Target, a DUF4320 family protein from Bacillota: MVTVVSFLSVFTTYLNLDHVCRRVVRVVELDGQVSDRAYDVFYQLKQQTGLSPEMTVENVEYCEDQKIQLRDTFTITMTYSYPFTIFTPSVSPPVVIEIPMKVSITGMSEHYWKLPE

Starting design, a 71-residue minibinder: SMRLMISFFRSVLRLLIAEGSDNVDEIRELFRELDDLEREVDQRPESDEDVDRLRDINQRIKALVQEFLNN

Here is the predicted structure of the unmutated complex.
């Protein structure tokens, strides 16, 4: 039963990572930019979940300062190394392995940018 | 990966029954929700709502296991 809780916690972490990623993708889609609001959502969800994932934006073509033109696509990738405790011996430190977690979600900009010539 | 989680969640619920958990009604509800989710995932691509449903199920199963361990 204790090992079951550990596996459920791995799934909790993965699903929370996926949730954070989807929320950031939606903000970037609406703003058409990797905006301050997108970073605010990312940091807020880091605080709420207690996770410290790394976020990267990939497969993107910026038209200006992290702006993404209407219908252009981008990918948000979040990575996190989960410390999984296998067991805790009575007389020694816990045995911990790191489980690499990665979530990548592709979005499409919904914002038109009228750029200077 | 959703199917793997669904299968694991079913196994945990079966284990709770085998160990004599008192939360029979909630366990039955969770089995029903897992069956519904698996059927929907088999019929169409995974959606944001499916992930949110799985997050909710995960939290509820974890709570059942922790409650059982505390009793």
């Amino acid at each position: 039963m204790v090992t079951v809780v550990s596996f459920l916690s791995v799934f909790t972490t993965y699903l929370n990572l996926d949730h954070v990623c989807r929320r950031v993708v939606r903000v970037v889609e609406l703003d058409g930019q990797v905006s301050d609001r997108a970073y605010d959502v990312f940091y807020q969800l880091k605080q709420q979940t207690g996770l410290s994932p790394e976020m990267t934006v990939e497969n993107v073509e910026y038209c200006e300062d992290q702006k993404i033109q209407l219908r252009d696509t981008f990918t948000i990738t979040m990575t996190y190394s989960y410390p999984f405790t296998i067991f805790t011996p009575s007389v020694s430190p816990p045995v911990v392995i790191e489980i690499p977690m990665k979530v990548s979600i592709t979005g499409m900009s919904e914002h038109y940018w009228k750029l200077p010539e | 990966s959703m199917r793997l989680m669904i299968s694991f969640f079913r196994s945990v619920l079966r284990l709770l029954i085998a160990e004599g958990s008192d939360n029979v009604d909630e366990i039955r509800e969770l089995f029903r929700e897992l069956d519904d989710l698996e059927r929907e995932v088999d019929q169409r691509p995974e959606s944001d709502e499916d992930v949110d449903r799985l997050r909710d199920i995960n939290q509820r199963i974890k709570a059942l296991v922790q409650e059982f361990l505390n009793n």

All structures and changes in binding described here are computed predictions, not measurements.

## Step 1: E46H

The binder's E46, in a loop, forms a salt bridge with target R22 but also lies near the like-charged target D18. What is the predicted consequence of E46H for target engagement?

Result: Probably no change. H46 only grazes R22, and binder V51 loses its contact with D18. Giving up an attraction and a repulsion together may roughly cancel out. The starting design remains the baseline, the best design so far, on which each step builds.

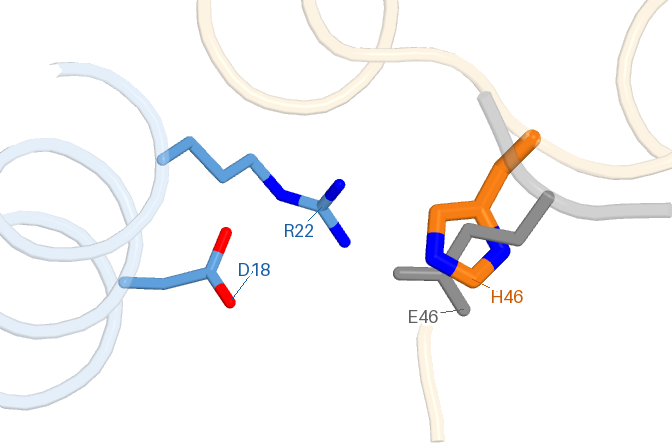
E46H beside target D18 and R22, with the old side chain in gray, the new one in orange and target residues in blue. Only one of the repeated predictions is pictured each time, with dashes for its possible hydrogen bonds; a bond that most other predictions lack is treated as absent in the text.

## Step 2: D48G

The binder's D48, at the start of helix 3, rests against target R22 and forms a salt bridge with it. Is the binder predicted to be worse than the baseline after D48G?

Result: No, it is predicted to bind better. G48 hardly reaches R22, while binder D52 gains a hydrogen bond to target H19. These contacts do not clearly explain the gain, though glycine's flexibility may let this end of the helix settle more comfortably. D48G joins the baseline.

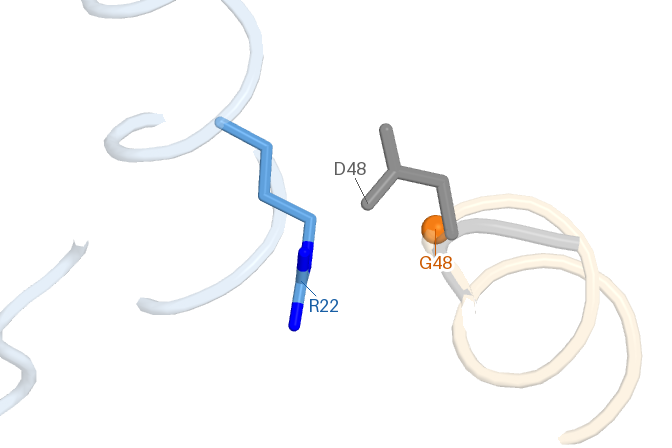
D48G near target R22.

## Step 3: F68L

The binder's F68, near the end of helix 3, lies against target M1. True or false: F68L strengthens predicted binding.

Result: False; predicted binding is essentially unchanged. The smaller leucine only brushes M1, which also loses its contact with binder L16 and gains one with binder E19. Target M1 sits in a loop at the chain's tip and may adapt to different neighbors. F68 stays.

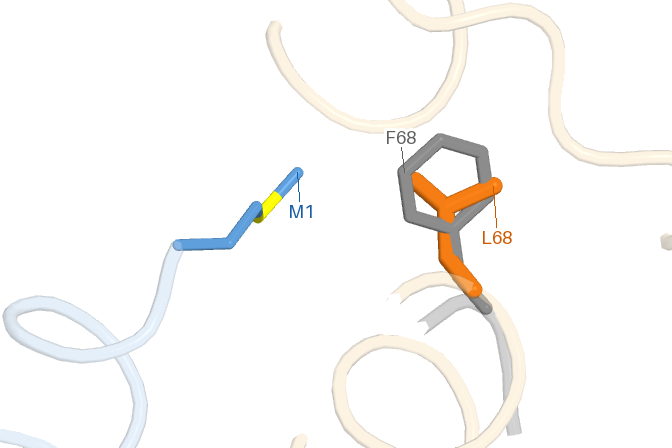
F68L near target M1.

## Step 4: E19A and L69F

The binder's E19, in helix 1, just skims target M1, and its L69, in helix 3, presses against that same residue. Is a variant with E19A and L69F predicted to be at least as good as the baseline?

Result: No, it is predicted to fall short, and the complex cannot be modelled with confidence. A rigid phenylalanine ring may crowd the tip of the target, or losing glutamate may matter, but the two effects cannot be separated. Neither replacement is kept.

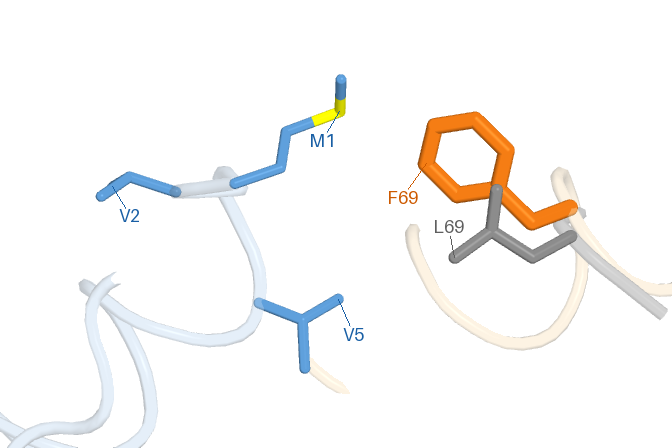
L69F near target M1, V2 and V5.

## Step 5: L54V

The binder's L54, in helix 3, makes a hydrophobic contact with target L15. Would L54V be expected to hurt how the binder sticks?

Result: No, it likely has no real effect. Valine still reaches L15, although binder M5 loses contact with target Y14. A shorter nonpolar side chain seems sufficient here but offers no advantage, so L54 stays.

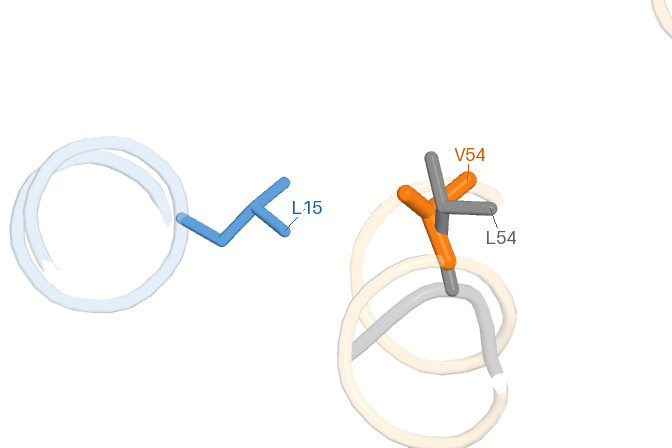
L54V beside target L15.

## Step 6: N58L and K62A

In the middle of helix 3, the binder's N58 hydrogen-bonds to target T12 and the backbone of target L8, and touches target L15. One turn along, binder K62 lies against L8 and hydrogen-bonds to target S9. What do N58L and K62A together do to predicted engagement?

Result: Probably much weaker engagement, with no reliable model of the complex. Neither new side chain can make hydrogen bonds, leucine is bulkier than asparagine, and alanine covers less surface than lysine. Any of these could contribute. The pair is discarded.

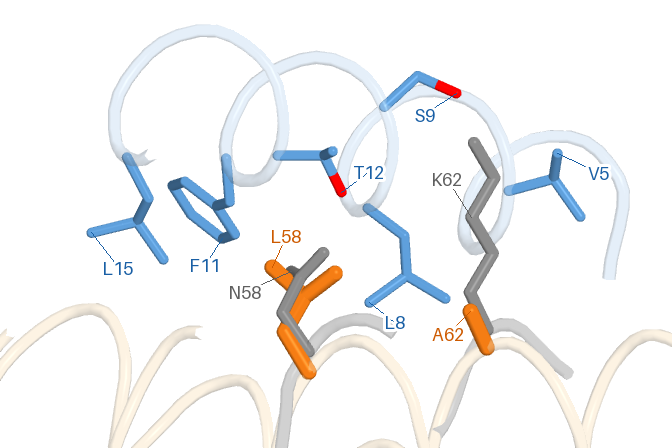
N58L and K62A near target V5, L8, S9, F11, T12 and L15.

## Step 7: Q66L and L69M

Toward the end of helix 3, the binder's Q66 makes only glancing contact with target V5, and its L69 rests on target M1. Does predicted binding become worse than the baseline's after Q66L and L69M?

Result: No, the variant is predicted to bind better. L66 packs against V5, and M69 reaches both M1 and V2, while binder L16 loses contact with M1. This end of the target is hydrophobic, so leucine and a long, flexible methionine plausibly cover it better. Both replacements enter the baseline, though neither can be credited alone.

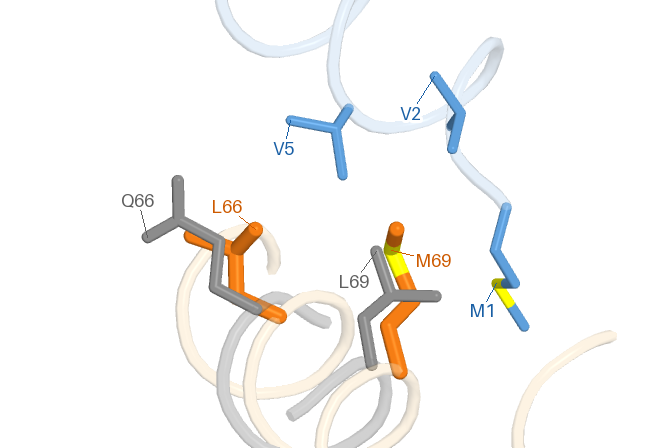
Q66L and L69M against target M1, V2 and V5.

## Step 8: G48D and N58H

The binder's G48 scarcely meets target R22, while its N58 hydrogen-bonds to target T12 and the L8 backbone and contacts target L15. True or false: G48D with N58H strengthens predicted binding.

Result: False; predicted binding gets much weaker, and the binder's placement is uncertain. G48D undoes an earlier gain, but aspartate was compatible with a well-defined interface in the starting design. That casts more suspicion on histidine, whose ring may be too large for position 58, although this step does not isolate it. The baseline stands.

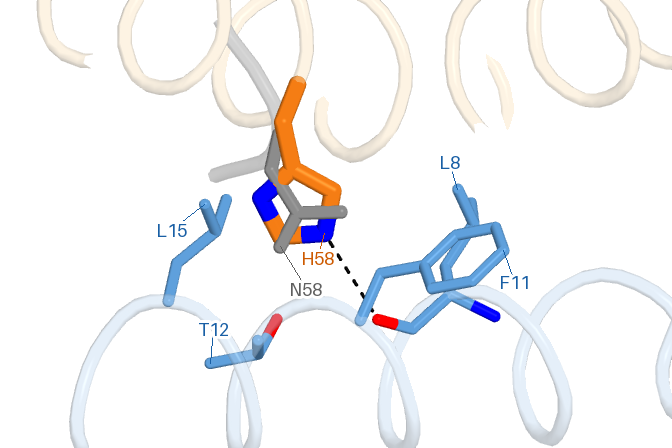
N58H near target L8, F11, T12 and L15.

## Step 9: N58Q

The binder's N58 directs its amide toward target T12 and the L8 backbone, alongside target L15. N58Q keeps the amide and lengthens the side chain by one methylene group. Is this variant expected to clear the bar set by the baseline?

Result: No, it is predicted to fall far short, and no trustworthy bound arrangement emerges. This time the loss belongs to position 58 alone. Since the amide is still present, the likely problem is geometry: the helices may sit too close to accommodate the extra length. N58 stays.

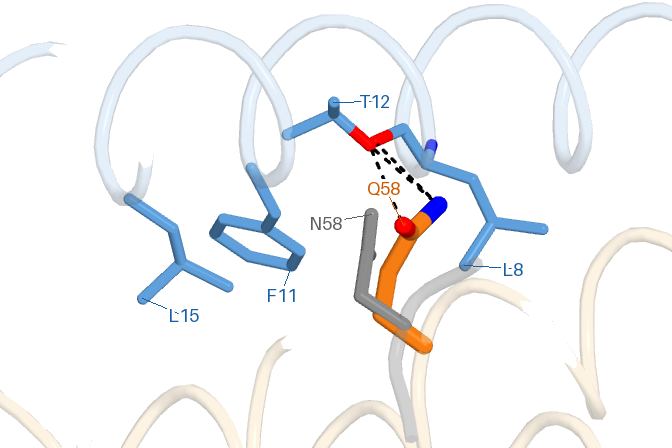
N58Q near target L8, F11, T12 and L15.

## Step 10: N58S and L66M

The binder's N58 has its hydrogen bonds to target T12 and L8 and its contact with target L15, while binder L66 covers target V5. Would N58S with L66M be expected to hurt binding?

Result: No, there is likely no real effect. S58 only brushes L8, T12 and L15, and M66 still covers V5. Binder Q59 gains a hydrogen bond to target N16, and binder M69 reaches V5. Meanwhile, binder R55 loses its hydrogen bond to target H19, and binder V65 loses contact with target V4 and V5.

The hydrogen bonds of N58 thus appear dispensable in this variant, though the new contacts may compensate. Position 58 seems to tolerate shrinking better than growing. The baseline is unchanged.

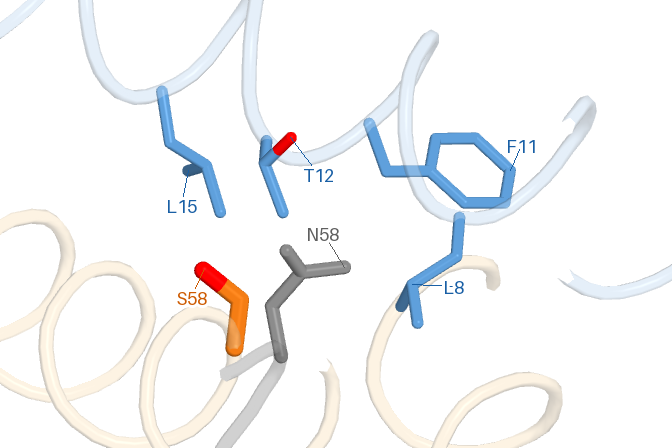
N58S near target L8, F11, T12 and L15.

## Step 11: L4F

The binder's L4, early in helix 1, has no consistent contact with the target. What is the predicted consequence of L4F?

Result: Probably no change in engagement. The new ring does reach target F11, but binder M5, F8 and F9 already pack there, so another neighbor may add little. L4F is not carried forward.

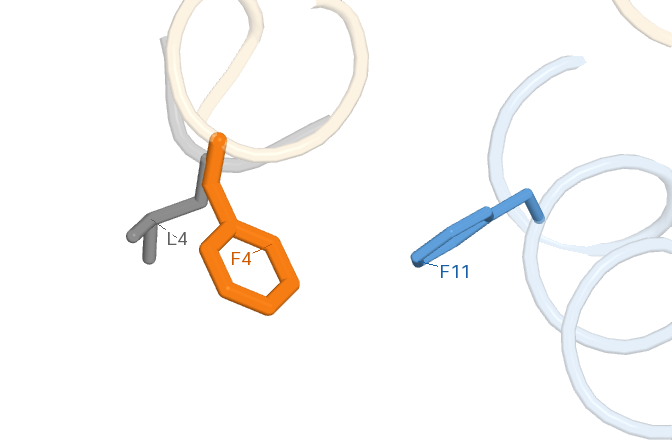
L4F beside target F11.

## Step 12: D52A

The binder's D52, in helix 3, hydrogen-bonds to target H19. Is the binder predicted to be worse than the baseline after D52A?

Result: No, it is predicted to bind about the same. Alanine makes no lasting contact with the target. A hydrogen bond near the interface's edge may be worth little when water can take its place, which also suggests that this bond does not account for the gain from D48G. D52 stays.

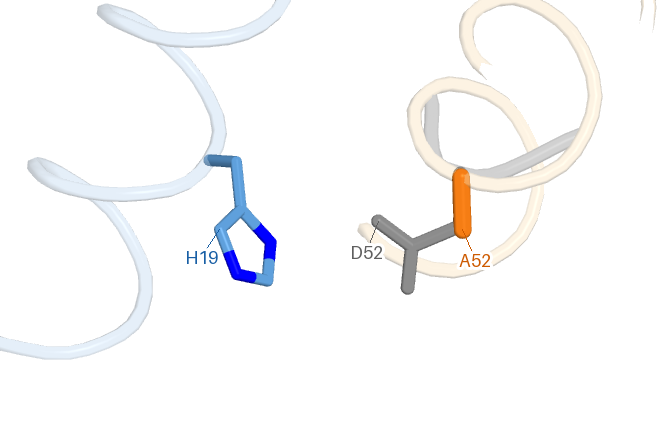
D52A near target H19.

## Step 13: S47K and N58Y

The binder's S47, in the loop before helix 3, lightly touches target R22. Its N58 hydrogen-bonds to target T12 and the L8 backbone, next to target L15. True or false: S47K with N58Y improves predicted binding.

Result: False; predicted binding gets much weaker, and the complex has no dependable model. Tyrosine is far larger than asparagine and may force the helices apart. Lysine also brings a positive charge near R22, so the blame cannot be assigned from this pair. Both are dropped.

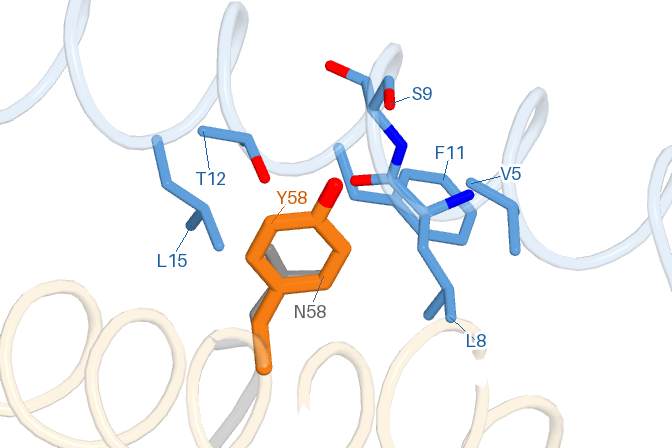
N58Y laid onto the earlier design's pose, near target V5, L8, S9, F11, T12 and L15.

## Step 14: V51W

The binder's V51, early in helix 3, touches target D18. Is the V51W variant predicted to be at least as good as the baseline?

Result: Yes, and it is predicted to surpass it by a wide margin. W51 spans target L15 and D18. Binder D52 gains a salt bridge with target R22, and binder N58 now packs against target F11 and T12, although binder R55 loses its hydrogen bond to target H19. The broad indole ring probably covers surface that valine cannot reach, and the other new contacts suggest a snugger fit along the helix. V51W joins the baseline.

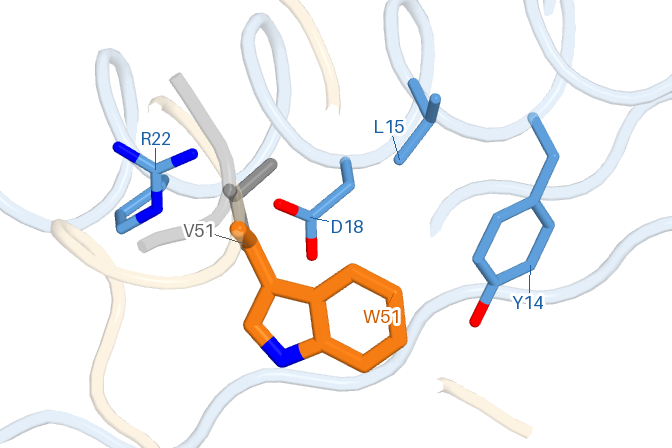
V51W near target Y14, L15, D18 and R22.

## Step 15: E40K

The binder's E40 sits in helix 2 and makes no sustained contact with the target. Would reversing its charge with E40K be expected to hurt binding?

Result: No, it likely has no real effect. K40 does not engage the target either, and the charge is probably too distant to matter. E40 stays.

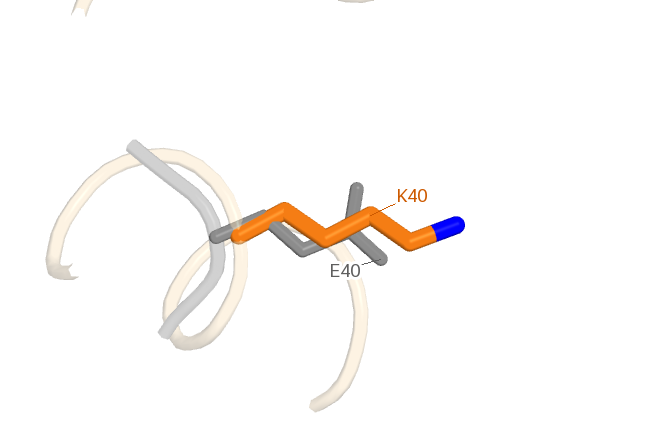
E40K, with no target residue close enough to be drawn.

## Step 16: F31L

The binder's F31, also in helix 2, has no regular partner on the target. How is F31L predicted to affect engagement?

Result: Probably no change. L31 also stays clear of the target. Binder N58 loses its contact with target F11, perhaps through a small shift within the binder, but at no evident cost. F31 stays.

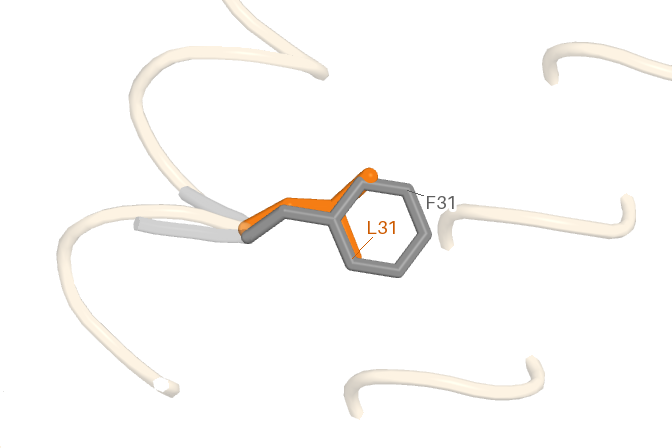
F31L, with no target residue near enough to appear.

## Step 17: N58Y

With W51 in the baseline, the binder's N58 nestles against target F11, T12 and L15 and hydrogen-bonds to T12 and the L8 backbone. Is the binder predicted to be worse after N58Y alone?

Result: Yes, it is predicted to bind far worse, and its position on the target is unresolved. Tyrosine needs no help from S47K to cause a large loss. As with glutamine, the simplest inference is a lack of room. N58 stays.

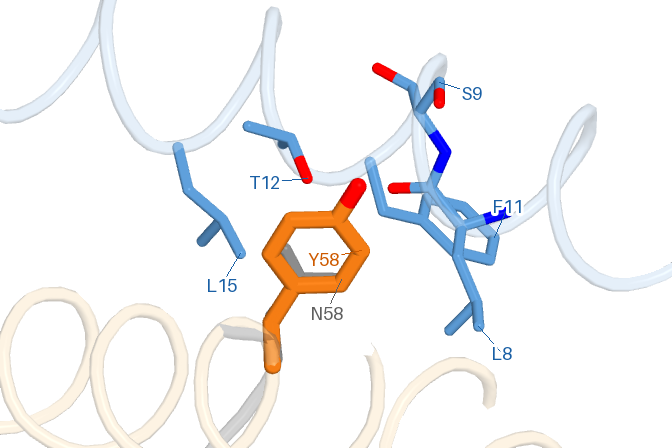
N58Y laid onto the earlier design's pose, near target L8, S9, F11, T12 and L15.

## What the predictions favor

The best design carries D48G, V51W, Q66L and L69M. It is predicted to bind far better than the starting design, with a confidently modelled interface.

Its sequence: SMRLMISFFRSVLRLLIAEGSDNVDEIRELFRELDDLEREVDQRPESGEDWDRLRDINQRIKALVLEFMNN

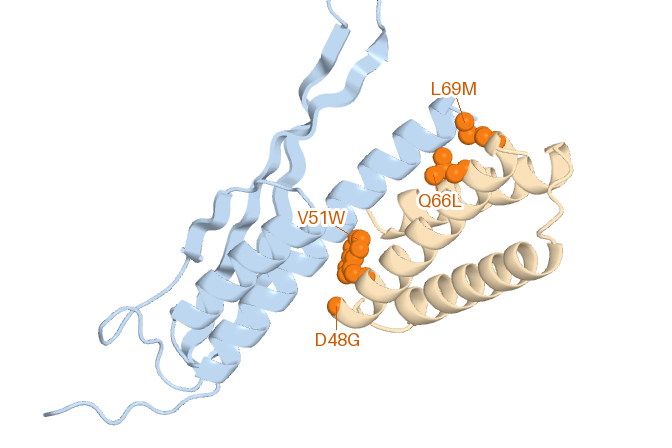
The final complex, with the target in pale blue, the binder in pale orange and side chains that differ from the start as orange spheres.

The predictions favor two binder helices covering a largely hydrophobic, helical stretch of the target. From helix 1, M5, F8, F9 and V12 cover target V4, F7, L8, F11, Y14 and L15. From helix 3, I61 and V65 add nonpolar packing, while R55 and K62 hydrogen-bond to target N16 and S9. None of these binder residues is replaced alone, so their importance is inferred from their contacts.

The ends of helix 3 offer room to improve. Position 51 favors a large aromatic, tryptophan, over target L15 and D18, and position 48 does better with glycine than aspartate. Leucine at 66 paired with methionine at 69 suits target M1, V2 and V5. Smaller nonpolar side chains are tolerated at 54 and 68, whereas an extra aromatic at 4 and the tested changes in helix 2 bring no predicted gain.

The center is more demanding. Binder position 58 favors a compact polar side chain: asparagine, with serine tolerated alongside L66M. The predictions argue against anything bulkier there, since glutamine and tyrosine each cause large losses alone, as do leucine and histidine in combinations. They also disfavor E19A paired with L69F. Overall, they favor a close fit in the middle and fuller hydrophobic coverage at the ends over preserving every peripheral salt bridge or hydrogen bond.